# Reading a nanobody interface on FlbD

A methionine at the very start of the target chain offers a binder two handles: a flexible, hydrophobic side chain and a backbone available for hydrogen bonding. The target is the flagellar protein FlbD from Bacillota, possibly just one domain of it, and the binder is a nanobody.

Target sequence: MIQVSRLNGSVFFINPIHIENFEETPDTVITLTNGKKLIVRENAESLIEQLRAFYHSVGGLKVVIQYQSQEHPNE

Starting nanobody: QVQLVESGGGLVQPGGSLRLSCAASGFTVSTYDMAWFRQAPGKEREGVSWLAAVGGNTTYVDSVKDRFTISRHNANNTVYLQMNMLKPEDTAIYYCAAWDGSKGYMDEEDADYWGQGTQVTVSS

Co-folded model of the target and the binder:
């Protein structure tokens, strides 16, 4: 999981497998694979660091991350 | 009717072990994100352990890391929390919570279901 904060400061967790993308505009907006958008206090650099740590901790390099195939629906 | 029922709490000496159970009815645990929370007397409720529906990845609060293990047993529709090397500061009411896995996140304020809680007391 990665830990994120709402703008009001409350903390919650996201399963990184569900993250499609995120961007700063100027708040950080995370888009989930189901289309849900979450506005968080963490900047993109912080999210990248947490994502790097998460995928390292699950025991290895996943080629799927590099191709982002888990973030696209099967059609 | 949806229900989460915690069990397995009790009194244990420091250094001891307990296994908590969270039995679900009315939904399938394998399709839900599941978590354990705890609340000590006079303190705010805090998250302890999280188990994702998709991918099965787990997360723990730092204070219980390497001592507690969350797991899922689909045949019994039950989530477990194995608690080892228990300390007095682990004394709390332990609650399980569930989110529909399609949500993709586990915000405490947005949980779909909560159990009633089970007391864990660590004292000599």
């Amino acid at each position: 999981m990665i830990q994120v904060s709402r703008l009001n400061g409350s903390v919650f967790f996201i399963n990184p497998i569900h993250i499609e993308n995120f961007e700063e505009t100027p708040d950080t907006v995370i888009t989930l694979t189901n289309g849900k958008k979450l506005i968080v206090r963490e900047n993109a650099e912080s999210l990248i660091e947490q994502l790097r740590a998460f995928y390292h901790s699950v025991g290895g390099l996943k080629v799927v991350i590099q191709y982002q195939s888990q973030e696209h629906p099967n059609e | 009717q949806v229900q989460l029922v915690e069990s397995g709490g009790g009194l244990v000496q420091p250094g001891g072990s307990l296994r908590l159970s969270c039995a679900a009815s009315g939904f399938t645990v394998s399709t839900y994100d599941m978590a354990w929370f705890r609340q000590a007397p006079g303190k705010e409720r805090e998250g302890v352990s999280w188990l994702a529906a998709v991918g099965g990845n787990t997360t723990y609060v730092d204070s219980v890391k390497d001592r507690f293990t969350i797991s899922r047993h689909n045949a019994n529709n039950t989530v477990y929390l194995q608690m080892n090397m228990l300390k007095p500061e682990d004394t709390a009411i332990y609650y399980c919570a569930a989110w529909d896995g399609s949500k993709g996140y586990m915000d405490e304020e947005d949980a779909d279901y909560w159990g009633q809680g089970t007391q864990v007391t660590v004292s000599s």

All structures and outcomes here come from computation, not from laboratory measurement. Numbering is sequential along each chain and follows no antibody scheme.

The nanobody meets the site with CDR2 (substitutions at positions 51 to 59) and CDR3 (101 to 107). Each round alters the best design so far, called the template, and is judged against it.

## Round 1

How would glutamate in place of the binder's Tyr105 change the interaction?

Result: It is predicted to weaken it. Tyr105 lies against the target's Phe12, Ile14, Lys36 and Leu38, and the variant has no reliable pose. A charged carboxylate probably suits this largely hydrophobic patch poorly, despite the nearby lysine.

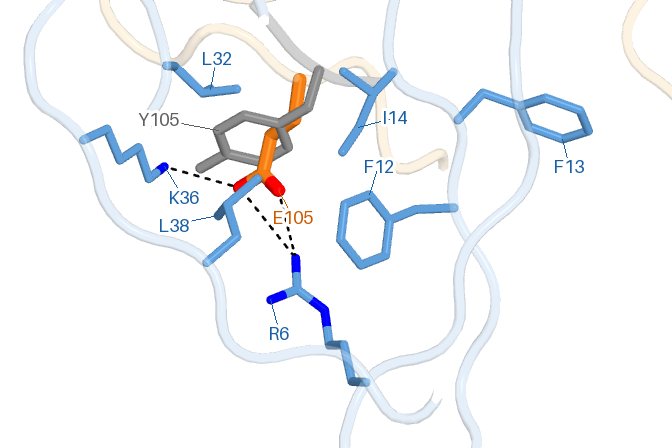
Glutamate in place of Tyr105 near Phe12, Ile14, Lys36 and Leu38, with the old side chain gray, the new one orange and target residues blue. Here and below, any dashes link polar atoms that lie close in one sampled model; the description keeps to bonds found in a majority of the models.

## Round 2

Is there any benefit from isoleucine in place of the binder's Val54?

Result: No predicted benefit, and no harm. The backbone hydrogen bond to the target's Asn15 survives, while side-chain packing moves from His18 to Ile17. The exchange looks even, and valine stays.

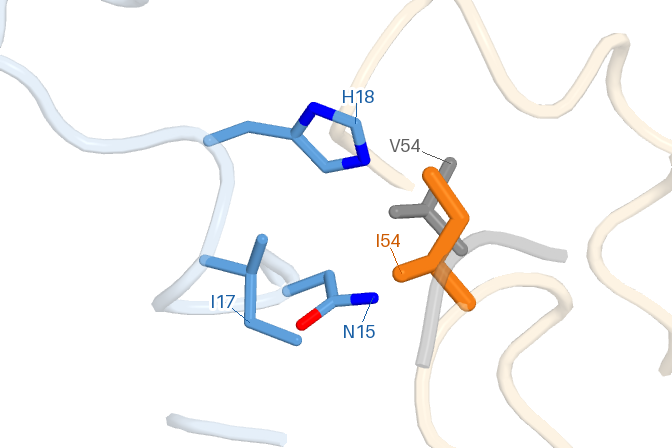
Isoleucine in place of Val54, with the target's Asn15, Ile17 and His18.

## Round 3

How does serine in place of the binder's Asn57 look for binding?

Result: Unremarkable, with predicted binding about the same. Serine keeps the hydrogen bond to the backbone of the target's Met1 but no longer reaches Phe54. The target's His18 loses contact with the binder's Val54 and gains a hydrogen bond to the Gly101 backbone. A smaller polar residue seems adequate, but the template is unchanged.

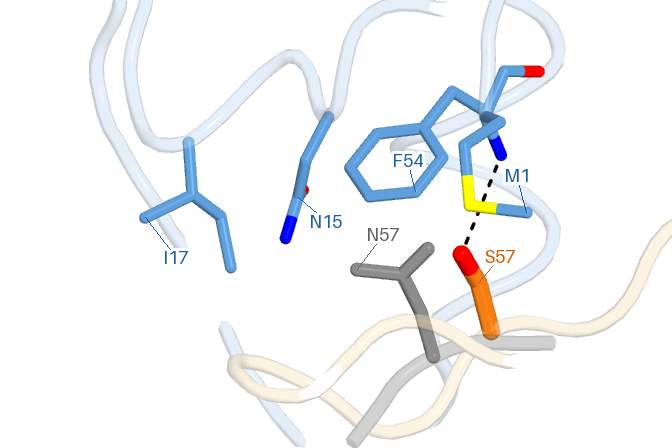
Serine in place of Asn57, with the target's Met1 and Phe54.

## Round 4

With glycine in place of Ala52 and serine in place of Gly104, does the binder hold on any differently?

Result: Yes, it is predicted to lose hold. Binder Ala52 rests on the target's Met1, while Gly104 only grazes Ile14, Asn15, His18 and Leu32. No dependable pose emerges. Lost packing at 52 or crowding at 104 could be responsible.

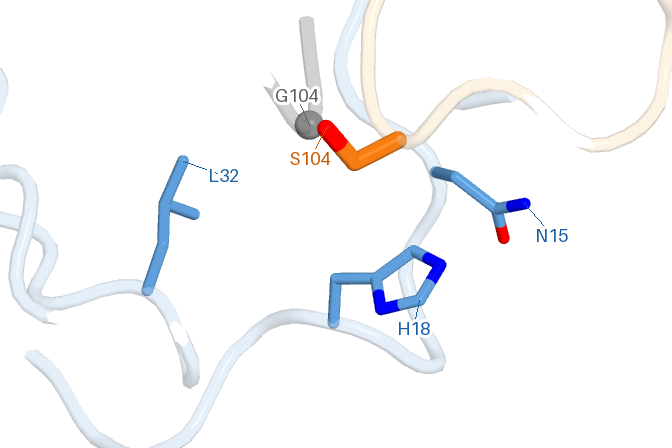
Serine in place of Gly104, with the target's Asn15, His18 and Leu32.

## Round 5

How would aspartate in place of the binder's Asn57, with alanine in place of Gly101, change the interaction?

Result: It is predicted to strengthen it, and both substitutions enter the template. Aspartate, shaped much like asparagine, keeps the contacts with the target's Met1 backbone and Phe54. The target's His18, barely reached by Gly101, now hydrogen-bonds to the Ala101 backbone and loses contact with Val54. The same exchange brings no gain in round 3, so contacts alone do not explain this one, and neither substitution can claim it.

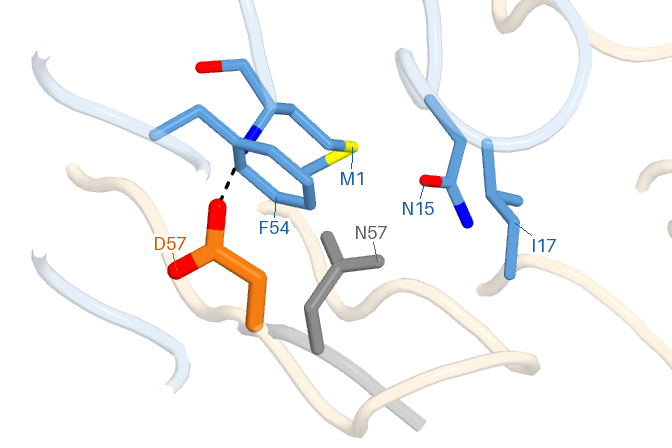
Aspartate in place of Asn57, with the target's Met1 and Phe54.

## Round 6

Does the binder gain from tryptophan in place of Asp57 and valine in place of Gly104?

Result: No, the pair is a large predicted liability, with no credible pose. In the template, Asp57 hydrogen-bonds to the target's Met1, and Gly104 bonds backbone to backbone with Asn15. Both substitutions add bulk where the chains approach closely, so either might force them apart.

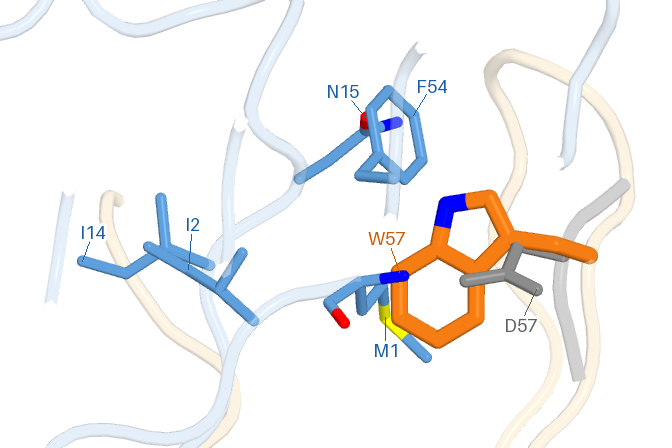
Tryptophan in place of Asp57, laid onto the earlier design's pose, with the target's Met1, Asn15 and Phe54.

## Round 7

How do isoleucine in place of the binder's Asp57 and valine in place of Tyr105 look?

Result: Poor; predicted binding deteriorates sharply, and the pose is uncertain. Isoleucine has no polar group to offer the target's Met1 backbone, and valine is probably too short to span Phe12, Ile14, Lys36 and Leu38. The two effects cannot be separated.

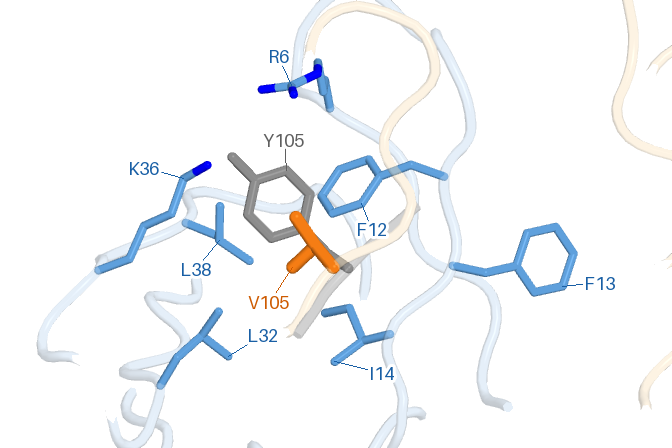
Valine in place of Tyr105, with the target's Phe12, Ile14, Lys36 and Leu38.

## Round 8

With aspartate in place of Thr59 and glutamate in place of Asp107, does the binder's grip change?

Result: Not really; it is modelled as much the same, so neither is kept. Asp59 retains threonine's contact with the target's Phe13, and also touches Met1 and hydrogen-bonds to its backbone. Glu107 preserves the Arg6 salt bridge and Phe12 contact, and packs against Arg6 too. These gains may be offset as the binder's Gly104 loses its bond to Asn15 and Tyr105 leaves Ile14.

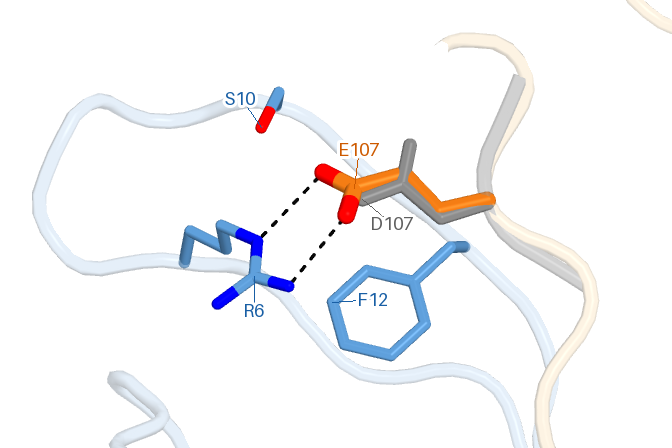
Glutamate in place of Asp107, with the target's Arg6 and Phe12.

## Round 9

What would asparagine in place of the binder's Thr59, with phenylalanine in place of Tyr105, do to the interaction?

Result: It is predicted to weaken it greatly, leaving no trustworthy pose. Thr59 touches the target's Phe13, and Tyr105 covers the patch around Phe12. Phenylalanine keeps the ring and drops only the hydroxyl, which has no identified hydrogen bond. The known contacts do not explain so large a loss.

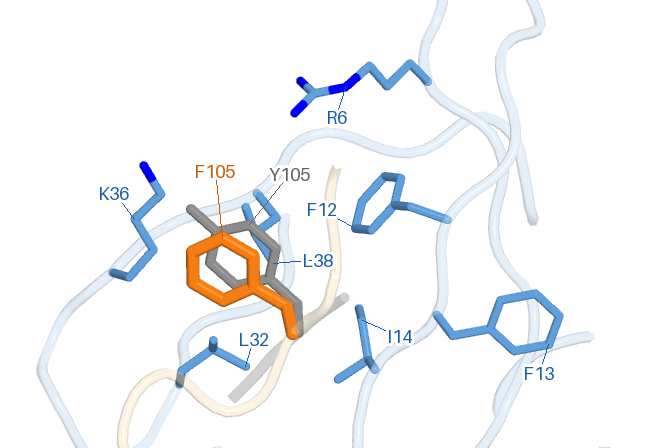
Phenylalanine in place of Tyr105, with the target's Phe12, Ile14, Lys36 and Leu38.

## Round 10

Is anything gained from tryptophan in place of the binder's Val54 and asparagine in place of Ala101?

Result: Nothing; the predicted penalty is large. Val54 touches the target's Ile17 and bonds through its backbone to Asn15, while the Ala101 backbone bonds to His18. The variant cannot be placed with confidence. Either larger side chain may crowd this stretch of the target.

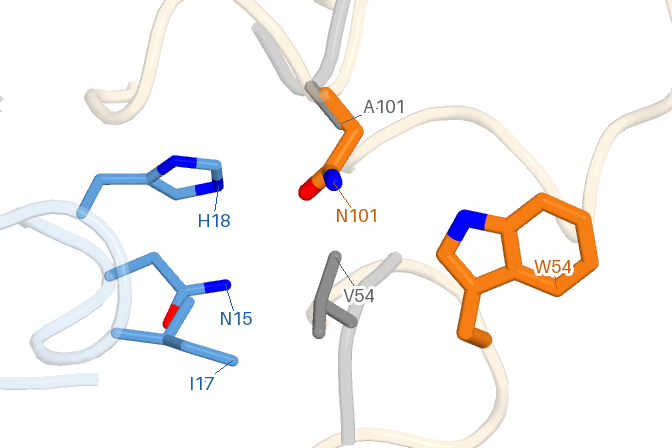
Tryptophan in place of Val54 and asparagine in place of Ala101, with the target's Asn15, Ile17 and His18.

## Round 11

How promising are isoleucine in place of the binder's Val54 and glycine in place of Lys103?

Result: Not at all; predicted binding falls steeply, with no reliable pose. Isoleucine, beside the target's Asn15 and Ile17, is harmless in round 2, which casts suspicion on glycine, although the template has since changed. Lys103 bonds to the target's Asn34 through its backbone, and glycine may make that loop too flexible.

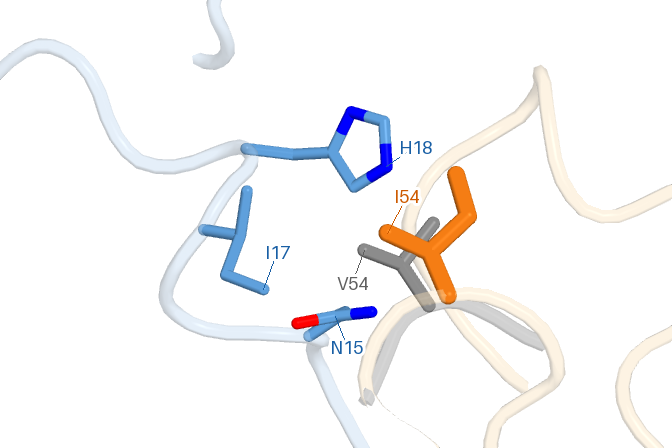
Isoleucine in place of Val54, with the target's Asn15, Ile17 and His18.

## Round 12

If we swap in serine in place of Asp107, does the binder hold on any differently?

Result: Yes, it is predicted to hold on far better, and serine joins the template. Position 107 still touches the target's Phe12, but its salt bridge to Arg6 becomes a hydrogen bond, and the binder's Glu109 takes up the salt bridge. The gain comes even though Gly104 loses its bond to Asn15 and Tyr105 leaves Ile14. Plausibly, a small neutral residue relieves crowded negative charge in this acidic loop and lets a neighbour reach the arginine.

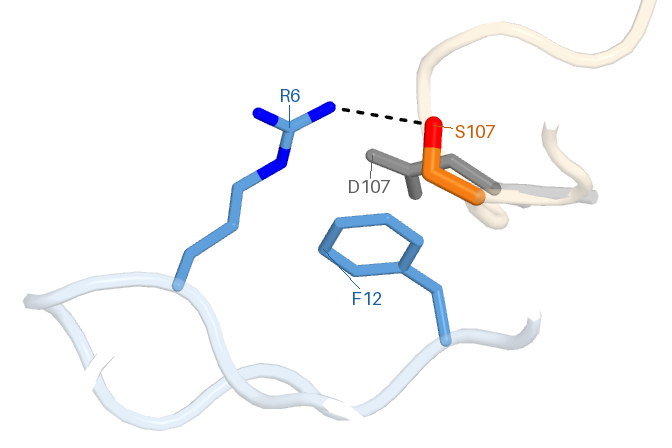
Serine in place of Asp107, with the target's Arg6 and Phe12.

## Round 13

How would proline in place of the binder's Ala52 affect the interaction?

Result: It is predicted to weaken it greatly. Alanine touches the target's Met1 and Asn15, whereas proline keeps only Met1, and the binder's Trp50 loses its own Met1 contact. Proline's rigid ring and missing backbone NH may distort the start of CDR2.

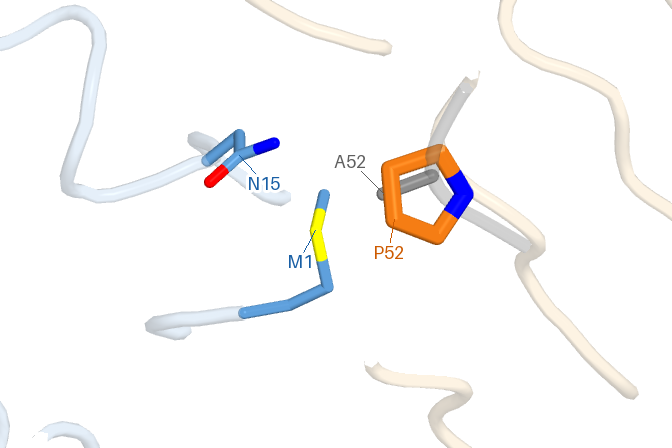
Proline in place of Ala52, with the target's Met1 and Asn15.

## Round 14

Does binding benefit from proline in place of the binder's Ser102 and glutamate in place of Tyr105?

Result: No, they are a heavy predicted liability, and the pose is unresolved. Glutamate, already harmful alone in round 1, removes the ring lying on the target's Phe12, Lys36 and Leu38. Proline may also disturb the backbone hydrogen bond from position 102 to the target's Asn34.

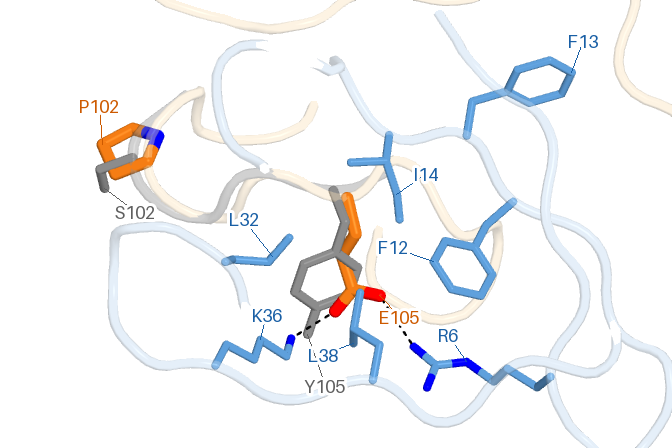
Proline in place of Ser102 and glutamate in place of Tyr105, with the target's Phe12, Lys36 and Leu38.

## Round 15

How do alanine in place of the binder's Thr59 and isoleucine in place of Tyr105 look?

Result: Poor; predicted binding is far weaker, with no convincing pose. Alanine offers the target's Phe13 less surface than threonine does, and branched isoleucine may not fit Phe12, Lys36 and Leu38 as a flat ring can. Either could account for the loss.

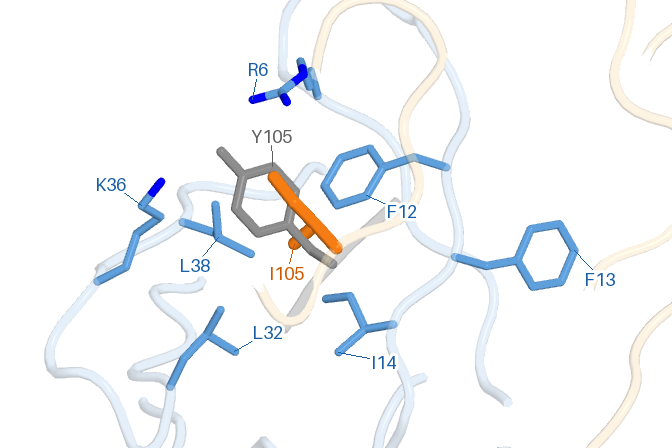
Isoleucine in place of Tyr105, with the target's Phe12, Lys36 and Leu38.

## Round 16

With glutamine in place of Leu51 and leucine in place of Ala52, does the binder hold on differently?

Result: Yes, it is predicted to hold on better, and both are carried forward. Position 51 only brushes the target's Met1 before and after. Leu52 keeps alanine's partners, Met1 and Asn15, and may fill the space more fully, though its effect is not isolated. The binder's Gly104 regains its bond to Asn15, and Tyr105 regains Ile14. Meanwhile, Val54 loses Asn15 and Ile17, and Asp57 leaves the target's Phe54.

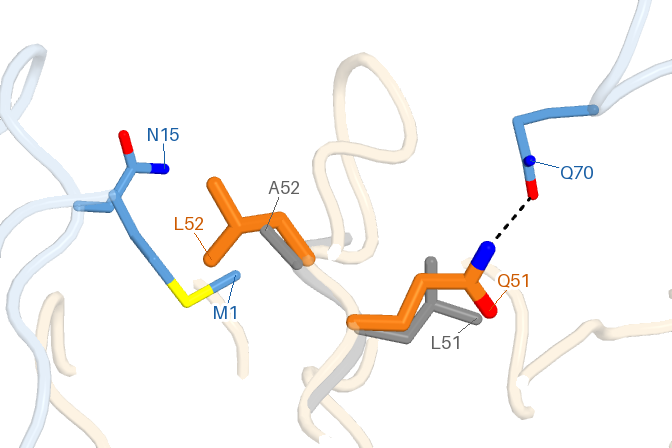
Glutamine in place of Leu51 and leucine in place of Ala52, with the old binder laid onto the new pose beside the target's Met1 and Asn15.

## Round 17

How would alanine in place of the binder's Leu52, with leucine in place of Asp57, change the interaction?

Result: It is predicted to weaken it greatly. Ala52 keeps the target's Asn15 but loses Met1. Leu57 touches Met1 and Phe54 but cannot make aspartate's hydrogen bond. The binder's Val54 recovers Asn15 and Ile17, while Gly104 and Tyr105 give up their regained contacts. Both substitutions plausibly loosen the hold on Met1.

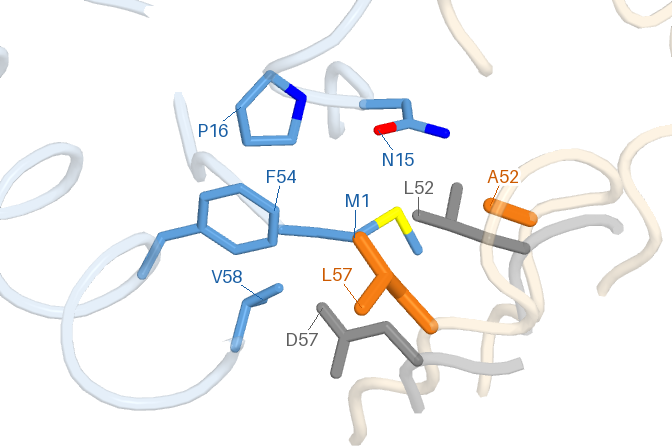
Alanine in place of Leu52 and leucine in place of Asp57, with the target's Met1, Asn15 and Phe54.

## Round 18

Is there any advantage to asparagine in place of the binder's Gly104 and glutamate in place of Met106?

Result: None; the predicted cost is large, and no firm pose is found. Gly104 and Met106 bond backbone to backbone with the target's Asn15 and Phe13 respectively, and Met106 also rests on Met1. Added bulk at 104 or charge at 106 could upset this pairing.

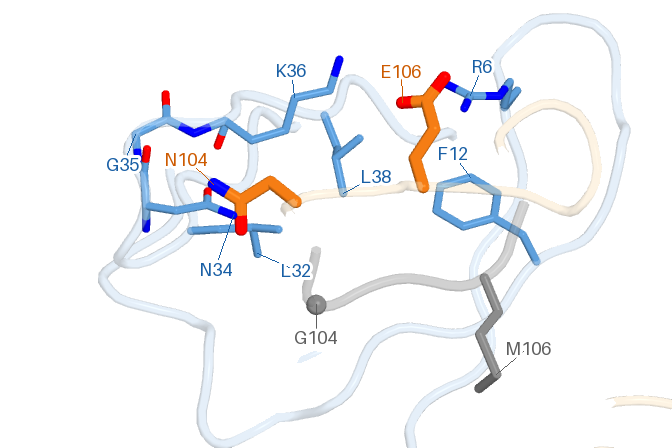
Asparagine in place of Gly104 and glutamate in place of Met106, laid onto the earlier design's pose, with the target's Phe12, Leu32 and Asn34.

## What FlbD asks of a binder

The best design is that of round 16, carrying Gln51, Leu52, Asp57, Ala101 and Ser107. It has a confidently modelled interface and is predicted to bind far better than the starting nanobody.

Final nanobody: QVQLVESGGGLVQPGGSLRLSCAASGFTVSTYDMAWFRQAPGKEREGVSWQLAVGGDTTYVDSVKDRFTISRHNANNTVYLQMNMLKPEDTAIYYCAAWDASKGYMSEEDADYWGQGTQVTVSS

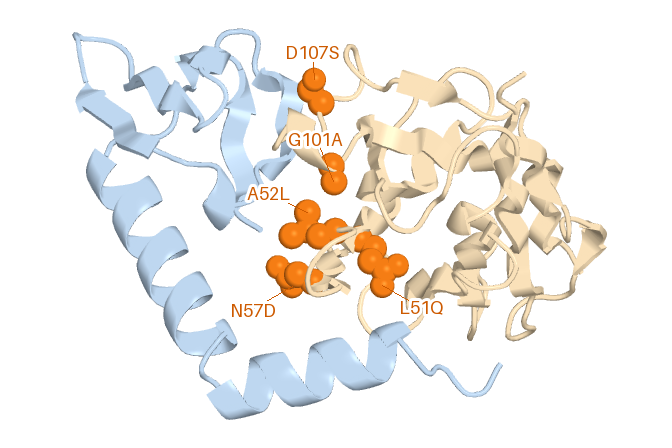
The final complex, with the target pale blue, the binder pale orange and side chains that differ from the start as orange spheres.

The predictions favor surrounding the target's Met1 with the binder's Trp50, Leu52, Thr59 and Met106, while a small polar residue at 57 hydrogen-bonds to its backbone. In CDR3, they favor keeping the backbone bonds from positions 102 and 103 to the target's Asn34, from Gly104 to Asn15 and from Met106 to Phe13. Tyrosine is preferred at 105, over the target's Phe12, Ile14, Lys36 and Leu38. The target's Arg6 is best served by a small, neutral serine at 107, with salt bridges from the binder's Glu109 and Asp110.

The predictions argue most directly against proline at 52 and glutamate at 105. On the less certain evidence of paired substitutions, they also discourage large hydrophobic residues at 57, any side chain at 104, glycine at 103 and other replacements for Tyr105.